Designing a minibinder against MORN repeat-containing protein 2

The target is MORN repeat-containing protein 2: MMEEGIAKAGETSEVLQISFVFPNGDTYDGECSRSSTGAIERSGMGVNRGPKGMTYTGSWKKDRMHGLGKLEHPSGAMYEGEFIGNKFHGRGTYTFPDGTQYVGNFIENKMIGEGEYVDANKLQWKGSFHHKAAPGLKLRLKM

The starting binder is: PEFIDYEDLTEEEKREVERILREDASEEEAWERLKEFFKRAYRRRGIEVSERIRIYIKIQAGLLLQDYLQELYFGFRRR

Computed backbone of the complex, before any changes:
Amino acid sequence: MMEEGIAKAGETSEVLQISFVFPNGDTYDGECSRSSTGAIERSGMGVNRGPKGMTYTGSWKKDRMHGLGKLEHPSGAMYEGEFIGNKFHGRGTYTFPDGTQYVGNFIENKMIGEGEYVDANKLQWKGSFHHKAAPGLKLRLKM
Amino acid sequence: PEFIDYEDLTEEEKREVERILREDASEEEAWERLKEFFKRAYRRRGIEVSERIRIYIKIQAGLLLQDYLQELYFGFRRR
């Protein structure tokens, strides 16, 4: 499959399925493609498992988490939403180990713009976040 | 009146954050240690840790830890 470069010379954009173990102990099960130099890149849908149990399920592009996906941790922490270049980027939901959540927009793994934190008592805290400015968090009264 | 971001920390404080992140502790324990670190940073500056600040610390500590873990496990492959 990955070792069939001669037979695949004219099919460099073909989507393949692989199971692979990387030098750092990560495993990948999913779609891949060959680059113009013949290297195998994660591309399309796949599952990546880290050596400490961190698991990404979702879209890949050029060996990076990209598009819609879910990154889960053994602690119970989880992000589900948009990724660009291995980072949370776009709309998403971050779940903390205690089950509380933040819903909003992200750039480079950081909160930005409008968002909402839902606490353990199901109370909603709406805020506007700018990592270099003083964001507000206000308790939202239930109707 | 303002929240403390990582960029506002002193160099000594940044080194403490990096030490917490590099400890071989569970993710949940690292998160708790980062939250306590930020609470101390507010108190050191004479700022009371209100409920608003507690929530901000929780989110900030979680995302800071997440960014570190993603760099540790995925950033290496970028080079």

Every structure and binding outcome here is computed rather than measured.

Problem: Is the binder variant with Y56F and Q66S predicted to bind less or more avidly than the starting design?

Solution: More avidly, the prediction says. Both positions lie in binder helix 3. Y56 rests against target F129, whereas F56, lacking the hydroxyl, lies against target M111, H131, K132 and A133. The shorter S66 keeps target Y94 but gives up F88 and a hydrogen bond to H73. Binder F3, D5 and I59 also gain contacts along the target's F129 to A133 loop, so a better fit there may explain the gain. This variant becomes the baseline, the best design so far, on which variants are built until one beats it.

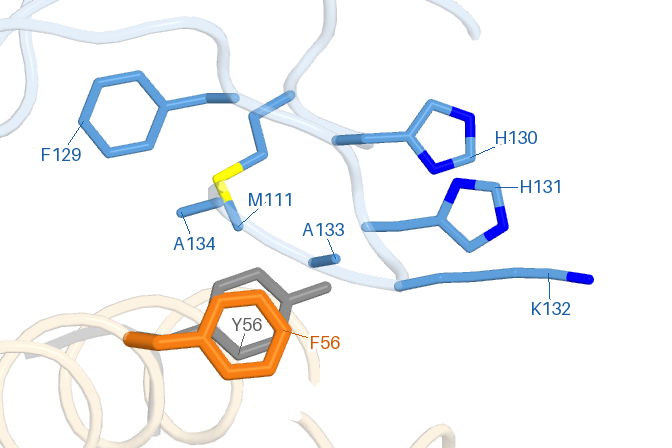
Y56F near target M111, F129 and H131 to A133, with the old side chain gray, the new one orange and target residues blue. The close-ups each come from a single predicted structure, whose polar contacts are dashed; the text goes by what most predictions agree on, which may be fewer bonds.

Problem: Are I55Q and K58Y likely to make the binder stickier?

Solution: No, it is predicted to be far less sticky. In helix 3, polar Q55 keeps target Y117 and L137 but loses W125. Binder K58 forms a salt bridge with target D98 and hydrogen bonds to T100 and Y117, while Y58 only grazes the target. Losing both nonpolar contact and a charge pair probably accounts for the drop.

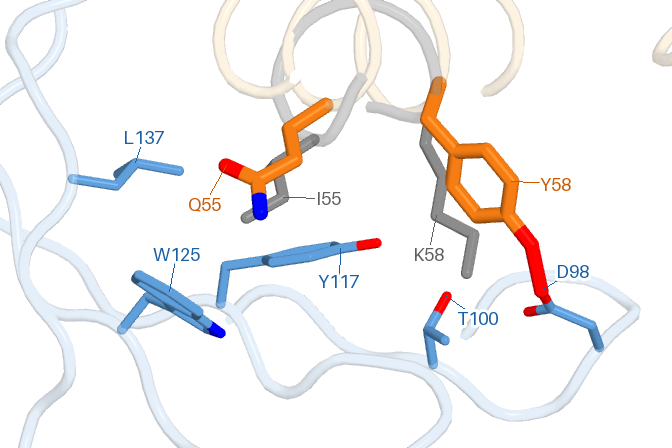
I55Q and K58Y beside target D98, T100, Y117, W125 and L137.

Problem: Assume E51Q and R52W are introduced. Is binding predicted to drop?

Solution: No, it is predicted to stay about level, so neither is kept. Position 51 of helix 3 touches target W125 with or without its charge. W52 exchanges arginine's contact and backbone hydrogen bond with target L137 for packing against W125 and L141, and binder I55 also loses target L137. The gains and losses may cancel.

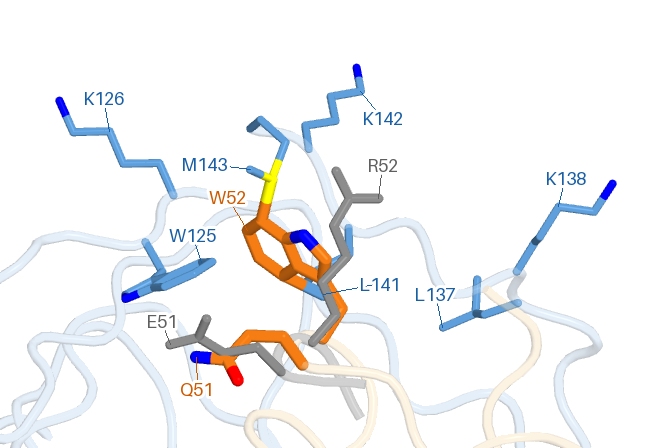
R52W and E51Q near target W125, L137 and L141.

Problem: Are L63Y and Y73F likely to strengthen binding?

Solution: No, they are predicted to weaken it greatly. In the baseline's helix 3, L63 nestles among target Y94, F106 and M111, and Y73 lies against target K52 and M54. The variant cannot be placed reliably on the target, so its contacts are unknown. Tyrosine may be too bulky or polar for the leucine's site.

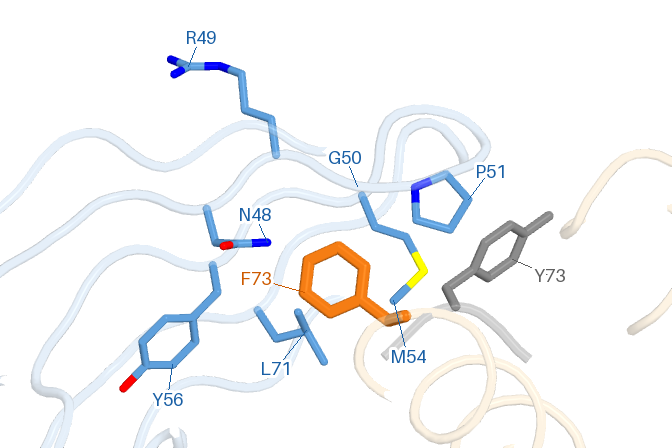
Y73F with target P51, M54, Y56 and L71.

Problem: How do I4L and R52E change predicted binding?

Solution: They boost it. Binder loop residue I4 brushes target K132, and L4 has no lasting contact. In helix 3, E52 still touches target L137 but loses the hydrogen bond to its backbone. The charge reversal might suit nearby target K138, but the contacts do not explain the gain. Both substitutions join the baseline.

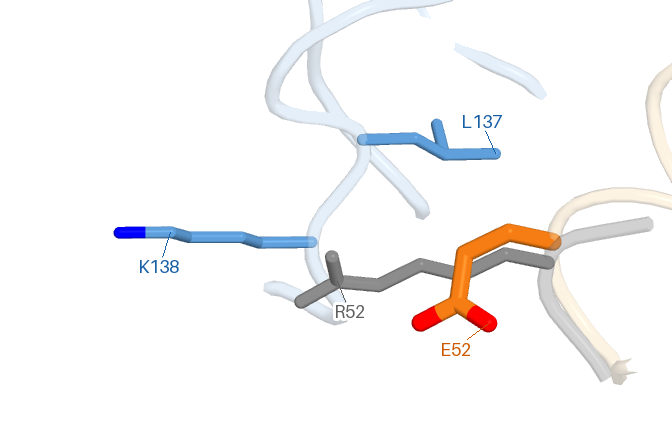
R52E beside target L137 and K138.

Problem: Is there any binding penalty from L63K and Q70N?

Solution: Yes, a large predicted penalty. Binder L63 sits among target F88, Y94, F106 and M111, whereas K63 touches only target K110. Further along helix 3, the shorter N70 loses glutamine's hydrogen bond to target N109 and only skims L71 and F88. The binder shifts, plausibly because a charge suits the hydrophobic site poorly and asparagine lacks reach.

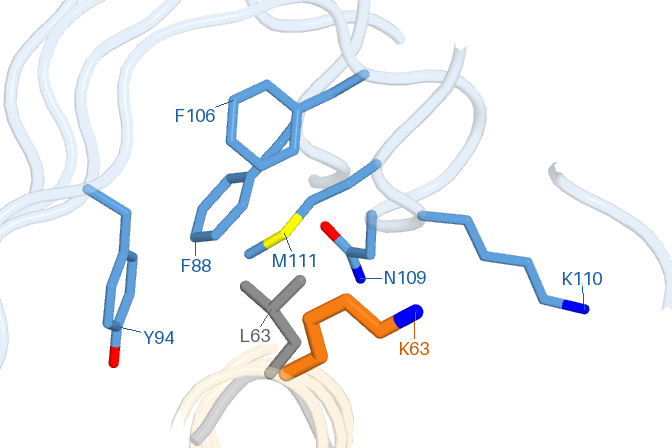
L63K among target F88, Y94, F106, K110 and M111.

Problem: Is the variant with P1E and E28L expected to bind less or more avidly than the baseline?

Solution: Less avidly, as modelled. Binder position 1 makes no stable contact in either form. In helix 2, E28 leans on target P97, which L28 hardly reaches. Binder F3 and F56 also lose target A133 and K132, respectively. These small changes do not reveal which substitution is responsible.

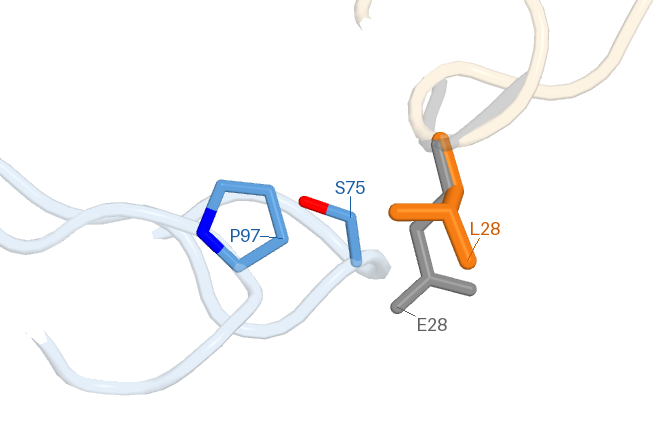
E28L next to target S75 and P97.

Problem: Are F56N and Q70F likely to make the binder stickier?

Solution: No, much less sticky in the prediction. In helix 3, N56 trades the ring's packing against target M111 and H131 to A133 for a hydrogen bond to the A134 backbone. F70 still meets target L71 and F88 but cannot hydrogen bond to N109. The binder shifts, and its F3 and D5 lose their loop contacts. The new bond seems a poor replacement for all this.

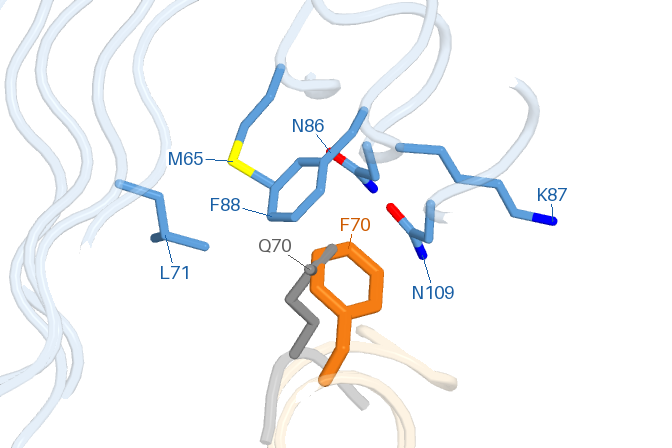
Q70F among target M65, L71, F88 and N109.

Problem: Suppose E27T and L69F are introduced. Is binding predicted to drop?

Solution: Yes, it is predicted to drop sharply. E27 in helix 2 hydrogen bonds to target H73 and S75, while the shorter, neutral T27 merely touches that serine. Position 69 in helix 3 meets target M54 either way. Binder Q70 and F74 gain hydrogen bonds to target N86, but these apparently do not make up for the glutamate's.

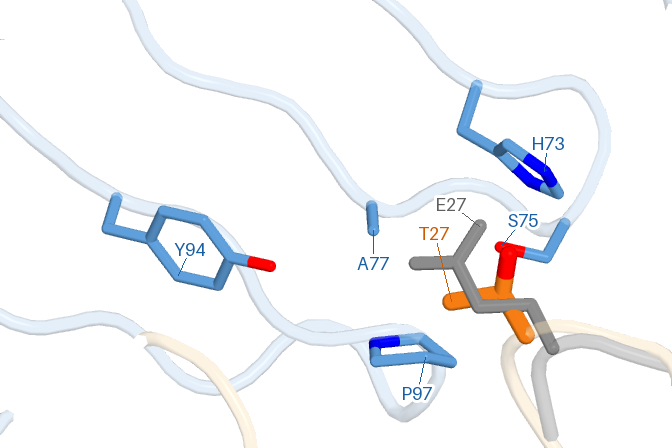
E27T near target H73, S75 and P97.

Problem: Are D5E and D67S likely to strengthen binding?

Solution: No, the predicted effect is roughly neutral, and the baseline stands. Binder loop residue D5 rests on target K132, which E5 only brushes. In helix 3, S67 keeps the hydrogen bond to target N109 but loses the salt bridge to K87. The binder shifts and its E7 pairs with target K110, which may compensate.

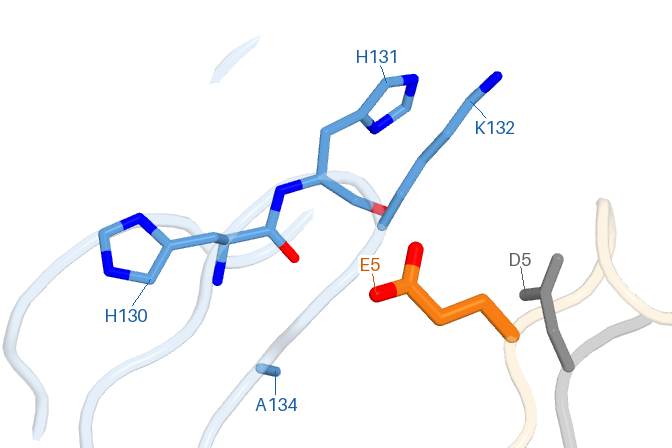
D5E beside target H130, H131, K132 and A134.

Problem: Briefly, what do F3M and L63V do to predicted binding?

Solution: They erode it severely. The binder's loop residue F3 lies against target A133 and A134, whereas M3 makes only glancing contact. In helix 3, V63 touches target F88 and N109 but loses Y94, F106 and M111. Valine is hydrophobic, yet probably too short to fill the leucine's site.

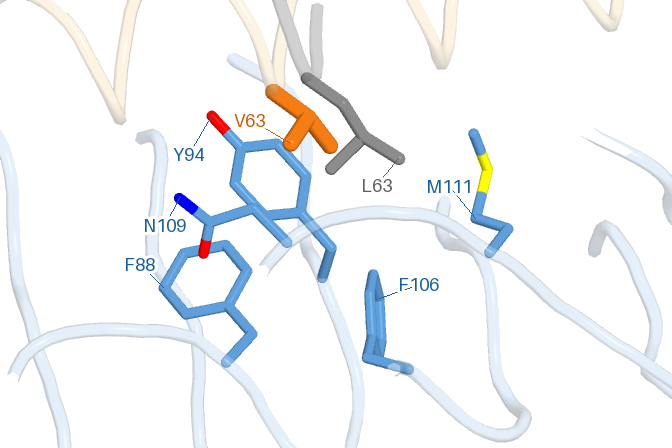
L63V among target F88, Y94, F106, N109 and M111.

Problem: Any binding penalty from I59T and Y73F?

Solution: Yes, a heavy one is predicted. I59 in helix 3 contacts target F96, Y102, M111, Y117 and F129, of which the smaller, polar threonine retains only F96 and M111. F73 stays against target M54 and adds a hydrogen bond from its backbone to target N24. Lost hydrophobic packing at position 59 therefore seems the likelier cause.

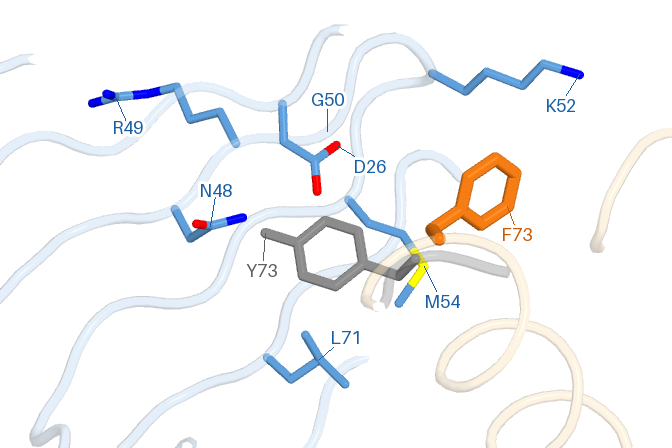
Y73F near target D26, K52, M54 and L71.

Problem: Does the variant with E28L and F76E bind less or more avidly in the prediction?

Solution: About equally, so it is not adopted. This time L28 in helix 2 maintains the contact with target P97, and binder loop position 76 has no lasting contact with either side chain. Leucine at 28 thus appears tolerable in some settings, which cautions against blaming it alone for the result with P1E.

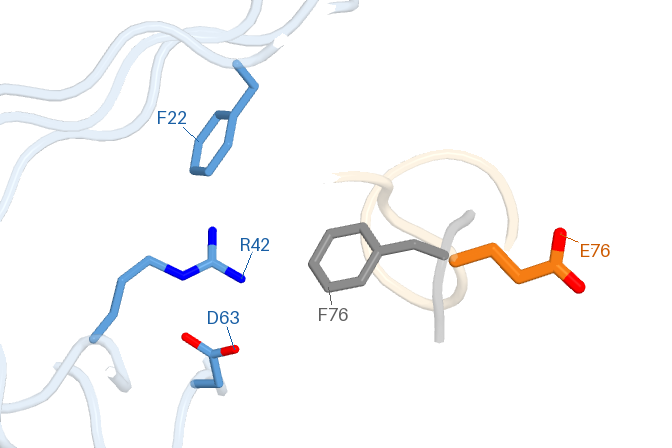
F76E with target F22, R42 and D63.

Problem: Are E28D and G62S likely to make the binder stickier?

Solution: No, it is expected to be far less sticky. The shorter D28 in helix 2 loosens its contact with target P97. In helix 3, G62 just skims target Y94 and F96, and S62 presses against them, while binder F56 loses target M111 and K132. A side chain at 62 may keep the helix from settling closely, although its effect is not isolated.

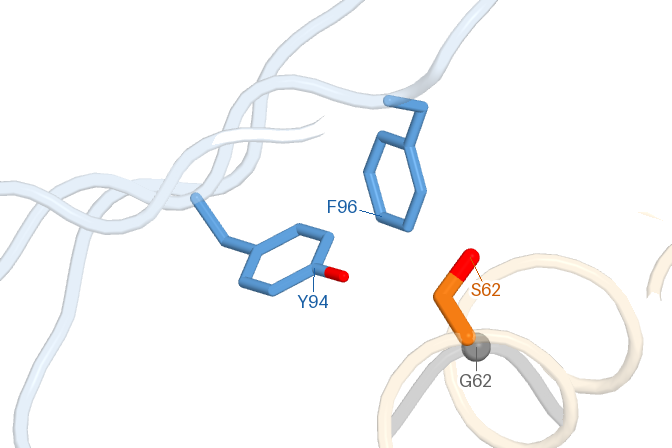
G62S facing target Y94 and F96.

Problem: Assume I55T and L63Y are introduced. Is binding predicted to drop?

Solution: Yes, it is predicted to drop steeply. No dependable bound arrangement emerges. Both substitutions replace aliphatic residues of helix 3: I55 against target Y117, W125 and L137, and L63 against target F88, Y94, F106 and M111. Both variants containing L63Y lack a reliable placement, which points to the tyrosine without proving it responsible.

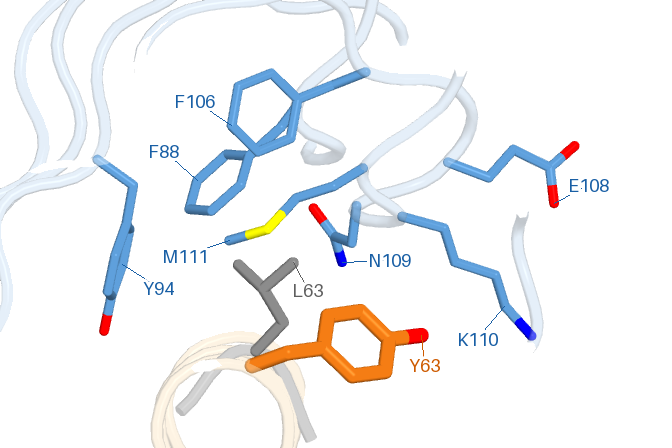
L63Y with target F88, Y94, F106 and M111.

Problem: Do E27L and K58N carry any binding penalty?

Solution: Yes, the computed penalty is large. L27 in helix 2 touches target H73, S75 and P97 but cannot make glutamate's hydrogen bonds. N58 in helix 3 keeps a hydrogen bond to target Y117, but loses the packing against it and the salt bridge to D98. Contact alone seems unable to replace these polar pairings.

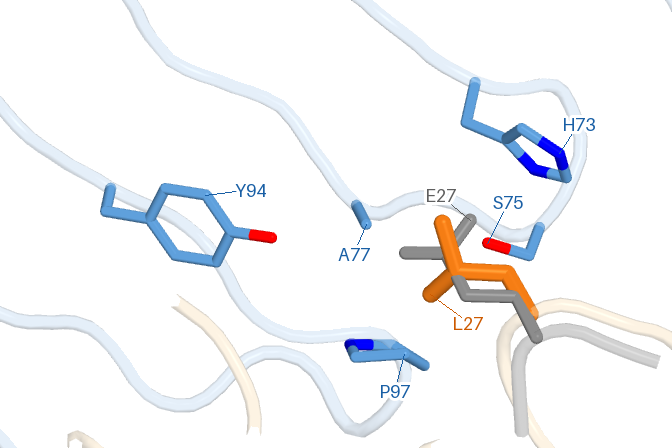
E27L beside target H73, S75 and P97.

The best design overall carries I4L, R52E, Y56F and Q66S, and its interface is confidently predicted: PEFLDYEDLTEEEKREVERILREDASEEEAWERLKEFFKRAYRRRGIEVSEEIRIFIKIQAGLLLSDYLQELYFGFRRR

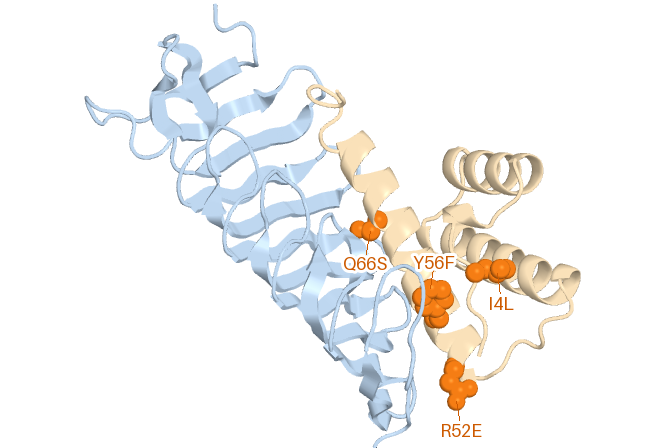
The final complex, with the target pale blue, the binder pale orange and the side chains changed from the start as orange spheres.

The predictions favor a binder whose helix 3 lays hydrophobic side chains along the target's aromatic-rich surface. Binder I55 meets target Y117, W125 and L137, binder I59 meets the cluster around target F96 and Y102, and binder L63 fits among target F88, Y94, F106 and M111. Phenylalanines at binder positions 3 and 56 cover the target's H131 to A134 loop, while glycine at 62 and serine at 66 keep the helix surface low beside target Y94.

Around this core, the favored polar residues are a glutamate at 27 for target H73 and S75, a lysine at 58 for target D98 and Y117, and a glutamine at 70 for target N109. Binder positions 51, 52, 67 and 76 appear more tolerant.

The predictions argue against polar residues at binder positions 55, 56 and 59, a shorter, charged or aromatic residue at 63, added bulk at 62, and loss of the polar pairings at 27, 58 and 70. Because the substitutions all come in pairs, each preference for a single position remains an inference.